The target is the TY-Chap N-terminal domain-containing protein from Azorhizobium.

Target sequence: MGWQRWWRWLLVAGAAGLPPAVAAPSNVDGSDVRARFLPAAACEIRERLRIVGARPNGPHRFVIVEARRIGQAYVQCLFVKDGGLLCEVSSGFYGRPKDRMEVTPSVAAILSGAGFSTDGSHGNFQRMRPTDDVPARIEEAAQVLAVVLHDLYGARTLDDLKYQVADAPRLANARLCGGISRAPSGGVEIARR

Starting minibinder sequence: MTEEEELRELVAKHNPKFAYALEIAETSDDPEAREDAKAFLEGIGDDPENRRIARLILALLRR

Predicted starting complex, target first:
């Protein structure tokens, strides 16, 4: 009864079934939101990927980013043994059958444009890159994950995101980017470290 | 590499979400978060491979 039923039902919340109705937004405010979100989210993801990527080979080299407003809406990357960066976009495969994502033409365009597979019938959508230039691969991954979080899952601000970082629970809500000091009550909190 | 480390790598490669649930169940200070992580692993859908991996994780947690 506990967290898993609650967590799975949150993942099914209507937000996941909400069309990226934003697939049709043309207003200027939507464009400005995306322009602010993408670099900010990419920075937060990049810094977390740098942290886990610097670790020795082992089971603790992953970052998961959830969009809280949508149930099975997460992206993740794992540094694999022998030099790869495997990134995934949730297809709903690990949820209930009703959580499965329908791969419409617009969803397929977002996934393939970001370099992901479009077949989620046996697992998540996958993007694999050899880590021949780790900083470059991390930057690319952070950028495409930010695009997916916004364009596929409807994330709009950093407050829409939750980070699940291997062996680093303090990074779940941290802001690793920026030097802006802000009032905690209404703005983005900036870590002073 | 120990047998436990090999299992943990298998779990992370299978799906980081399963590996994170294991981590929370082992290390969280919040008893409800720990119980929820275990319930997540017990409630994985009908796919036999996911159920097998989840059961291996639960066996590891009982050590």
């Amino acid at each position: 009864m506990g967290w898993q039923r609650w967590w799975r039902w949150l993942l099914v919340a209507g937000a996941a079934g909400l069309p990226p109705a934003v697939a049709a937004p043309s207003n200027v405010d939507g464009s400005d939101v995306r322009a602010r979100f993408l670099p900010a989210a990419a920075c937060e993801i990049r810094e977390r990927l740098r942290i886990v990527g610097a670790r020795p080979n082992g089971p603790h080299r992953f970052v998961i980013v959830e969009a809280r407003r949508i149930g099975q809406a997460y992206v993740q990357c794992l540094f694999v043994k022998d030099g790869g960066l495997l990134c995934e976009v949730s297809s709903g495969f690990y949820g209930r059958p009703k959580d499965r994502m329908e791969v419409t033409p617009s969803v397929a365009a977002i996934l393939s444009g970001a370099g992901f597979s479009t077949d989620g019938s046996h697992g998540n959508f996958q993007r694999m890159r050899p880590t021949d230039d780790v900083p470059a691969r991390i930057e690319e991954a952070a950028q495409v994950l930010a695009v997916v979080l916004h364009d596929l899952y409807g994330a709009r601000t950093l407050d829409d995101l939750k980070y699940q970082v291997a062996d680093a629970p303090r990074l779940a809500n941290a802001r690793l980017c920026g030097g802006i000091s802000r009032a905690p009550s209404g703005g983005v909190e900036i870590a002073r470290r | 590499m120990t047998e436990e480390e090999e299992l943990r790598e298998l779990v992370a490669k299978h799906n980081p979400k399963f590996a994170y649930a294991l981590e929370i169940a082992e290390t969280s200070d919040d008893p409800e978060a720990r119980e929820d992580a275990k319930a997540f692993l017990e409630g994985i859908g009908d796919d036999p491979e996911n159920r097998r991996i989840a059961r291996l994780i639960l066996a590891l947690l009982r050590r």

All structures and outcomes here are computed predictions, untested by experiment.

The first step changes the binder's A to R at position 12 and E to K at position 42. The variant is a far poorer predicted binder, and the starting sequence remains the working design. A12, in helix 1, rests against target P59, while E42, in helix 3, has no steady partner. The variant cannot be placed reliably on the target, so contacts do not show whether bulk or added positive charge is responsible.

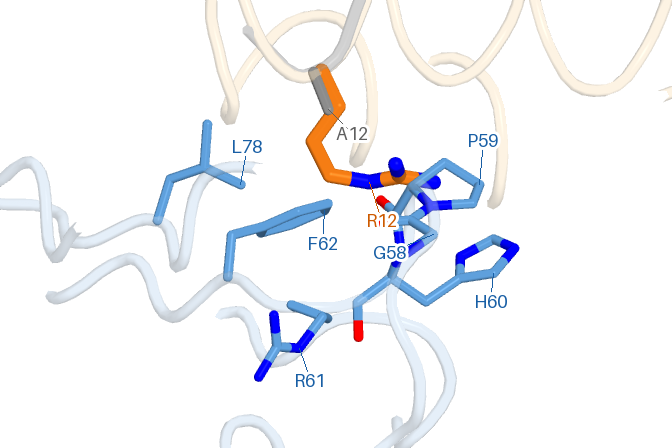
A to R at position 12, overlaid on the earlier pose near target P59 and F62, with the old side chain gray, the new one orange and target residues blue. Only one of the repeated predictions is pictured each time, with dashes for its possible hydrogen bonds; a bond that most other predictions lack is treated as absent in the text.

Changing Y to S at position 20 and L to Q at position 41 is predicted to destabilize the complex greatly. The binder's Y20, in helix 2, lies against target F62, I64 and Q164, a largely nonpolar patch that serine is probably too small to cover. Binder L41 makes no lasting target contact but may support the fold. No dependable pose emerges, and both changes are dropped.

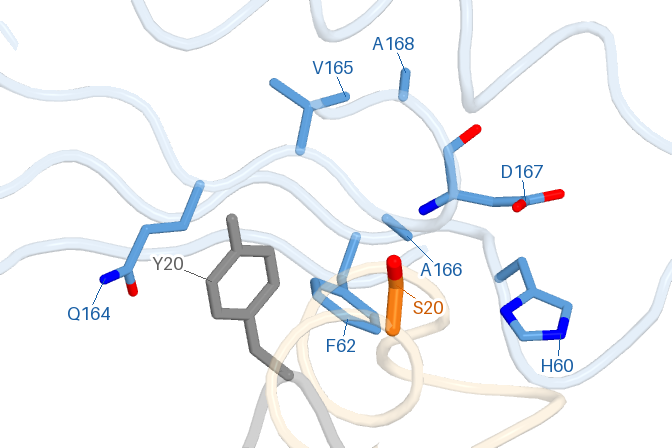
Y to S at position 20, overlaid on the earlier pose near target F62 and Q164.

Next come I to V at position 44 and N to L at position 50. The modelled interface improves, and both enter the working design. In a binder loop, I44 has no steady contact, whereas valine grazes target Y94 and G95. Position 50, in helix 4, meets target Y94 before and after, and nonpolar leucine plausibly suits the ring better than an amide. Either change could supply the gain, which comes despite binder R8 and E9 losing their packing against target P59 and G58, respectively.

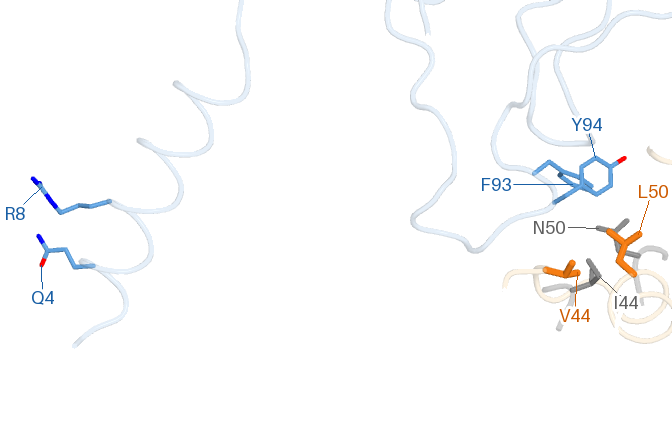
N to L at position 50 and I to V at position 44, with target F93 and Y94.

With K to E at position 17 and L to A at position 50, predicted affinity is much lower. The binder's K17, in helix 2, lies along target I64 and Y74, forms a salt bridge with E66 and hydrogen bonds to Q164. Glutamate would face a like charge there, and alanine would offer target Y94 less surface than leucine. Both explanations are inferences, since the discarded variant has no reliable pose.

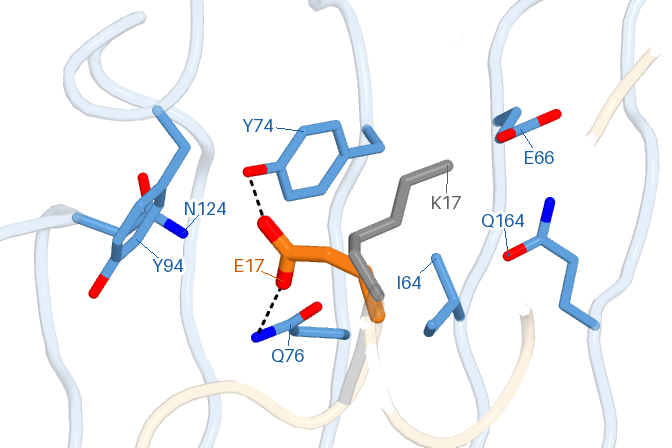
K to E at position 17, with target I64, E66, Y74 and Q164.

The next step makes H to L at position 14 and V to Q at position 44. The modelled interface deteriorates sharply, so neither is kept. Binder H14 has a backbone hydrogen bond to target Y94, while leucine in this loop makes no steady contact. The new glutamine touches the same tyrosine and hydrogen bonds to its backbone, but gaining a bond does not rescue the pair.

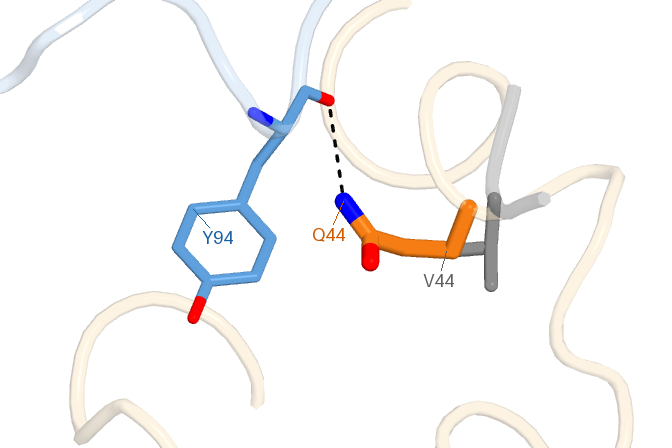
V to Q at position 44 beside target Y94, with the old binder overlaid on the new pose.

Combining K to N at position 17 with D to S at position 36 is computed to be highly unfavorable. In the working design, K17 pairs with target E66, and D36, in helix 3, with target K162. Short neutral side chains can form neither salt bridge, which may be why this variant finds no convincing placement.

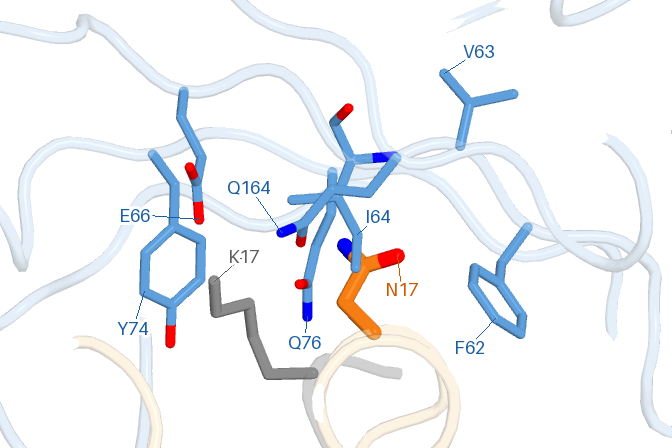
K to N at position 17, overlaid on the earlier pose near target I64, E66 and Y74.

Changing D to Q at position 36 and V to P at position 44 gives a much poorer predicted binder, and the working design stands. The new pose is uncertain. Glutamine removes the charge that pairs with target K162, and proline may distort the binder loop beside target Y94 and G95.

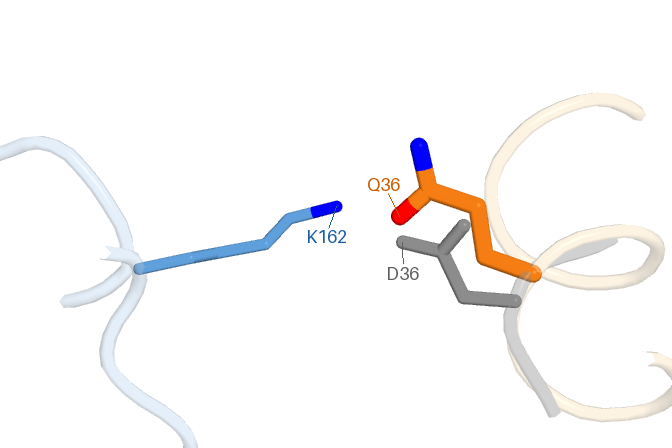
D to Q at position 36, overlaid on the earlier pose near target K162.

Together, F to Y at position 40 and L to M at position 50 are predicted to destabilize the complex severely. Binder F40, in helix 3, brushes target Q72 and Y94, and binder L50 leans on that same tyrosine. An added hydroxyl may be hard to accommodate, and flexible methionine may pack less firmly, but there is no trustworthy pose to test either idea. Neither change is retained.

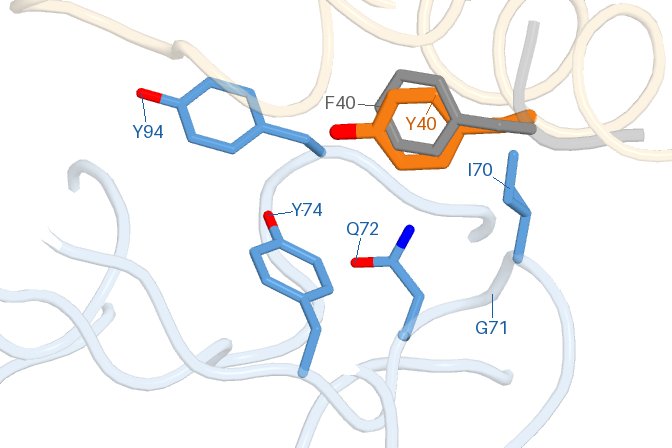
F to Y at position 40, with target Q72, Y74 and Y94.

After F to K at position 18 and E to R at position 32, predicted affinity is far lower. Binder F18, in helix 2, sits against target Y94, which lysine scarcely reaches. In helix 3, arginine loses the salt bridge from binder E32 to target K162. These losses apparently outweigh new packing by binder R8, Y20 and E23 on target P59, I64 and A166, respectively, and the pair is set aside.

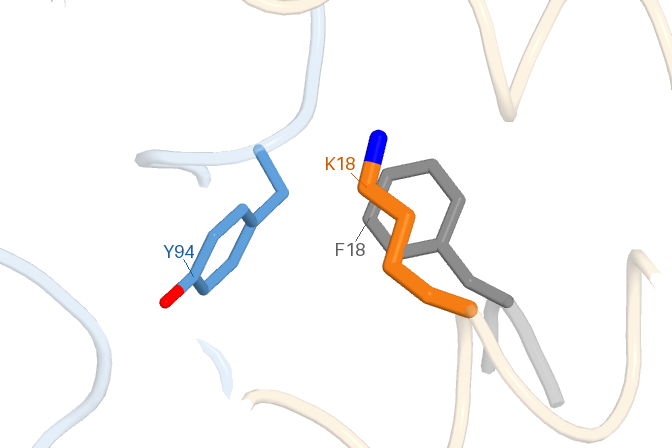
F to K at position 18, with target Y94.

The neighboring changes P to I at position 16 and K to F at position 17 are computed to be strongly unfavorable and are dropped. Binder P16 nestles against target F62, I64 and Q76 at the start of helix 2, where proline's rigid ring is often well suited. Isoleucine may disturb that fit, and phenylalanine cannot form a salt bridge with target E66. The variant's own contacts remain unresolved.

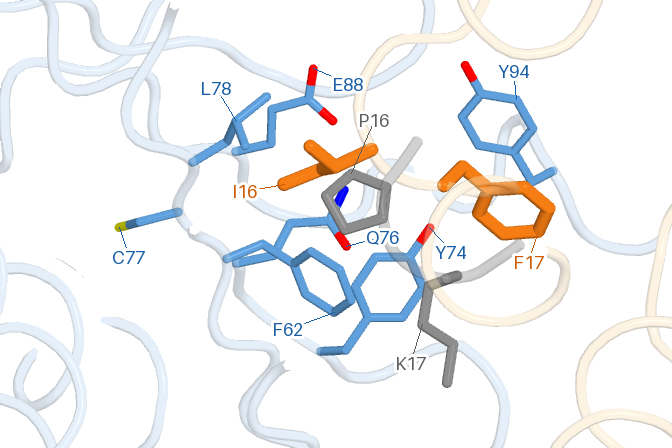
P to I at position 16 and K to F at position 17, with target F62, Y74, Q76 and L78.

Changing E to I at position 9 and K to V at position 17 yields a far poorer predicted binder, which is not kept. Binder E9, in helix 1, has no steady contact in the working design, so suspicion falls on valine, which lacks lysine's reach and charge toward target E66. Without a reliable pose, a contribution from position 9 remains possible.

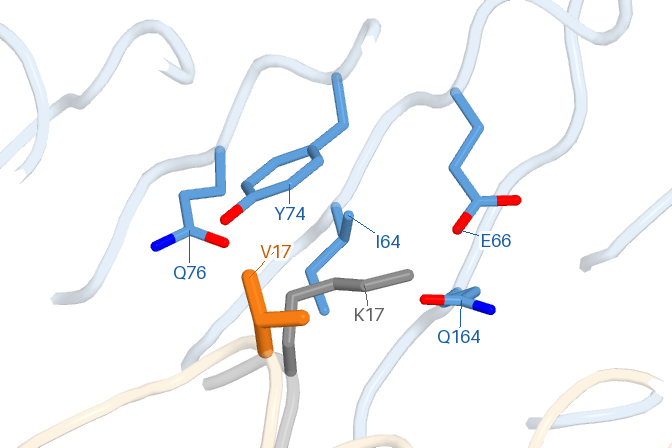
K to V at position 17, overlaid on the earlier pose near target I64, E66 and Y74.

With F to L at position 40 and V to L at position 44, the modelled interface deteriorates greatly, and the working design is unchanged. Both original residues touch the target only lightly around Y94, so their contacts do little to explain why the variant has no settled pose. Since all these side chains are nonpolar, shape may be what matters.

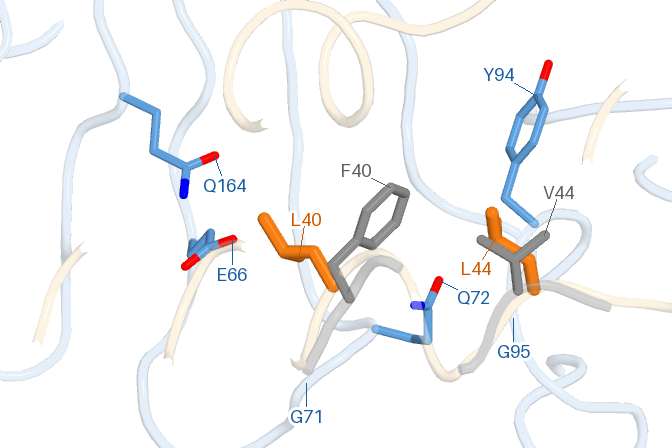
F to L at position 40 and V to L at position 44, overlaid on the earlier pose near target Q72, Y94 and G95.

Changing A to E at position 12 and D to E at position 36 is predicted to stabilize the complex, and both join the working design. Binder position 12 still rests on target P59. At position 36, glutamate keeps the salt bridge to target K162 and now also packs against it, plausibly because its extra methylene lengthens its reach. That is the visible difference, although neither change is tested alone.

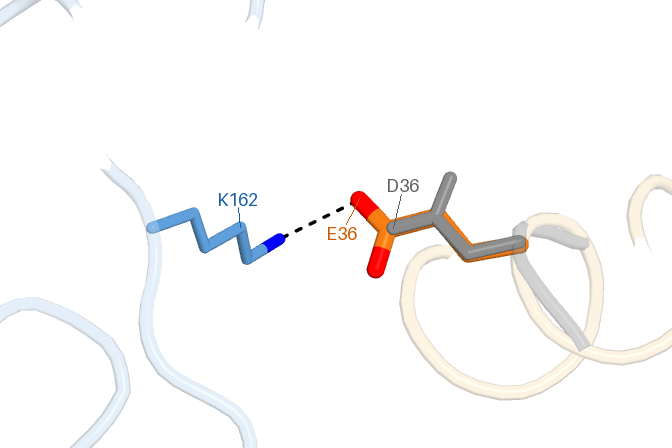
D to E at position 36, with target K162.

The next pair, Y to A at position 20 and E to M at position 42, makes predicted affinity much lower and is discarded. Alanine still touches target F62 and Q164 but loses V165, and binder N15 loses its hydrogen bond to target Y74. Position 42 keeps its backbone hydrogen bond to target R96, so the missing aromatic ring seems the likelier cause.

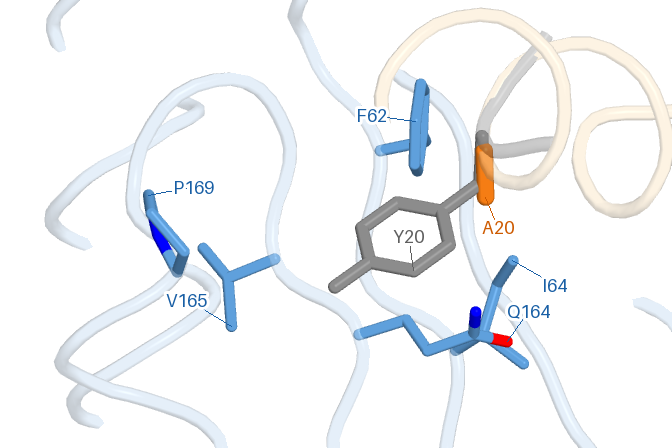
Y to A at position 20, with target F62, Q164 and V165.

Pairing K to E at position 17 with F to Y at position 18 is computed to be very unfavorable, so neither carries forward. No pose is dependable, but glutamate would again replace attraction to target E66 with repulsion. The effect of the extra hydroxyl near target Y94 cannot be separated from this.

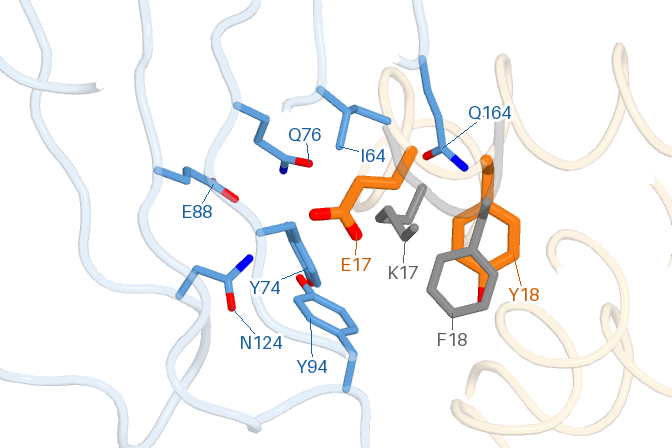
K to E at position 17 and F to Y at position 18, overlaid on the earlier pose near target Y74 and Y94.

With K to H at position 17 and E to D at position 32, the variant is a much poorer predicted binder and is set aside. Histidine preserves packing on target I64 and Y74 and the hydrogen bond to Q164, but the salt bridge with E66 becomes a hydrogen bond. The shorter aspartate loses target K162, and binder N15 loses its hydrogen bonds to target Y74 and Q76. Similar packing apparently cannot replace well-placed charges and polar bonds.

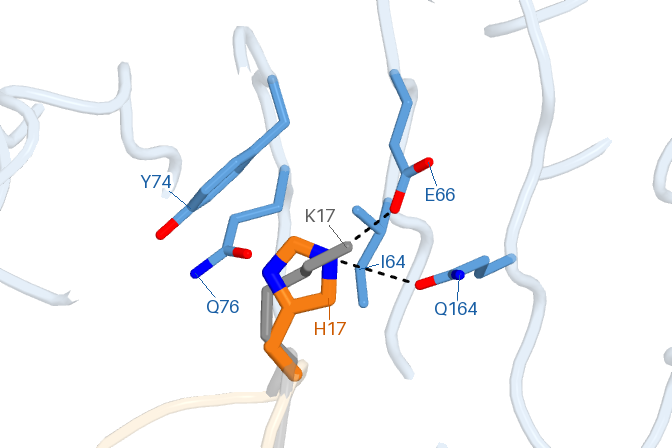
K to H at position 17, with target I64, E66, Y74 and Q164.

Changing N to P at position 15 and Y to E at position 20 is predicted to destabilize the complex greatly, and neither is adopted. Proline in this binder loop touches target E88 and Y94 but cannot supply asparagine's hydrogen bonds to Y74 and Q76. Glutamate keeps target F62 and Q164 and trades V165 for I64, probably at the cost of placing charge on a nonpolar surface. Binder E36 also comes close to the like charge of target E66.

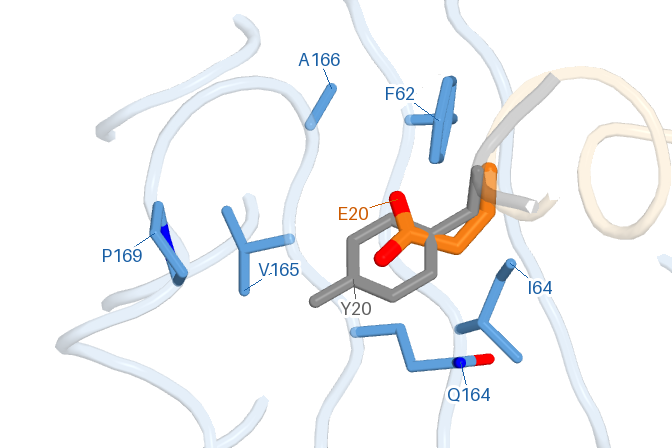
Y to E at position 20, with target F62, I64, Q164 and V165.

The best design overall is a far better predicted binder than the start and has a confidently modelled interface. It carries A to E at position 12, D to E at position 36, I to V at position 44 and N to L at position 50.

Final sequence: MTEEEELRELVEKHNPKFAYALEIAETSDDPEAREEAKAFLEGVGDDPELRRIARLILALLRR

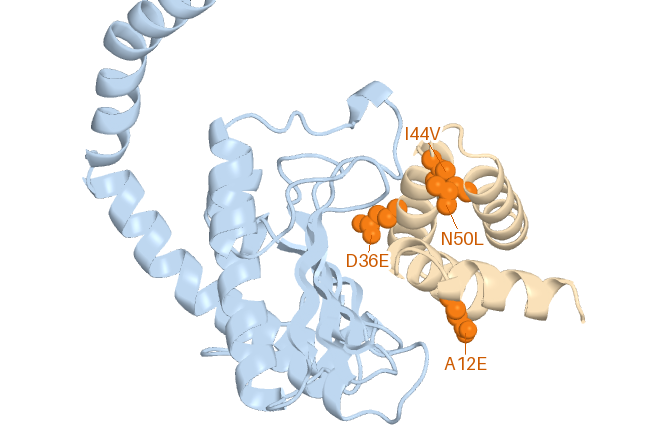
The final complex, with the target pale blue, the binder pale orange and side chains that differ from the start as orange spheres.

The predictions favor a binder centered on helix 2 and the loop before it. They favor asparagine at position 15 to hydrogen bond with target Y74 and Q76, and proline at 16 to fit against target F62, I64, Q76 and L78. Position 17 is best served by lysine, whose long chain lies on target I64 and Y74 while its charge meets E66, and position 20 by an aromatic ring over target F62, Q164 and V165.

Around target Y94, the favored residues are nonpolar and specific in shape: binder F18 and L50, with F40 and V44 nearby and G45 bonding backbone to backbone with target Y94 and G95. Target K162 is best matched by glutamates at binder positions 32 and 36. Because every step pairs changes, these individual preferences remain inferences. Taken together, the predictions advise against removing or reversing the salt-bridging charges, shortening the glutamates that reach target K162, replacing the binder's interface rings with small or charged side chains, and assuming that a similar side chain will fit equally well beside target Y94.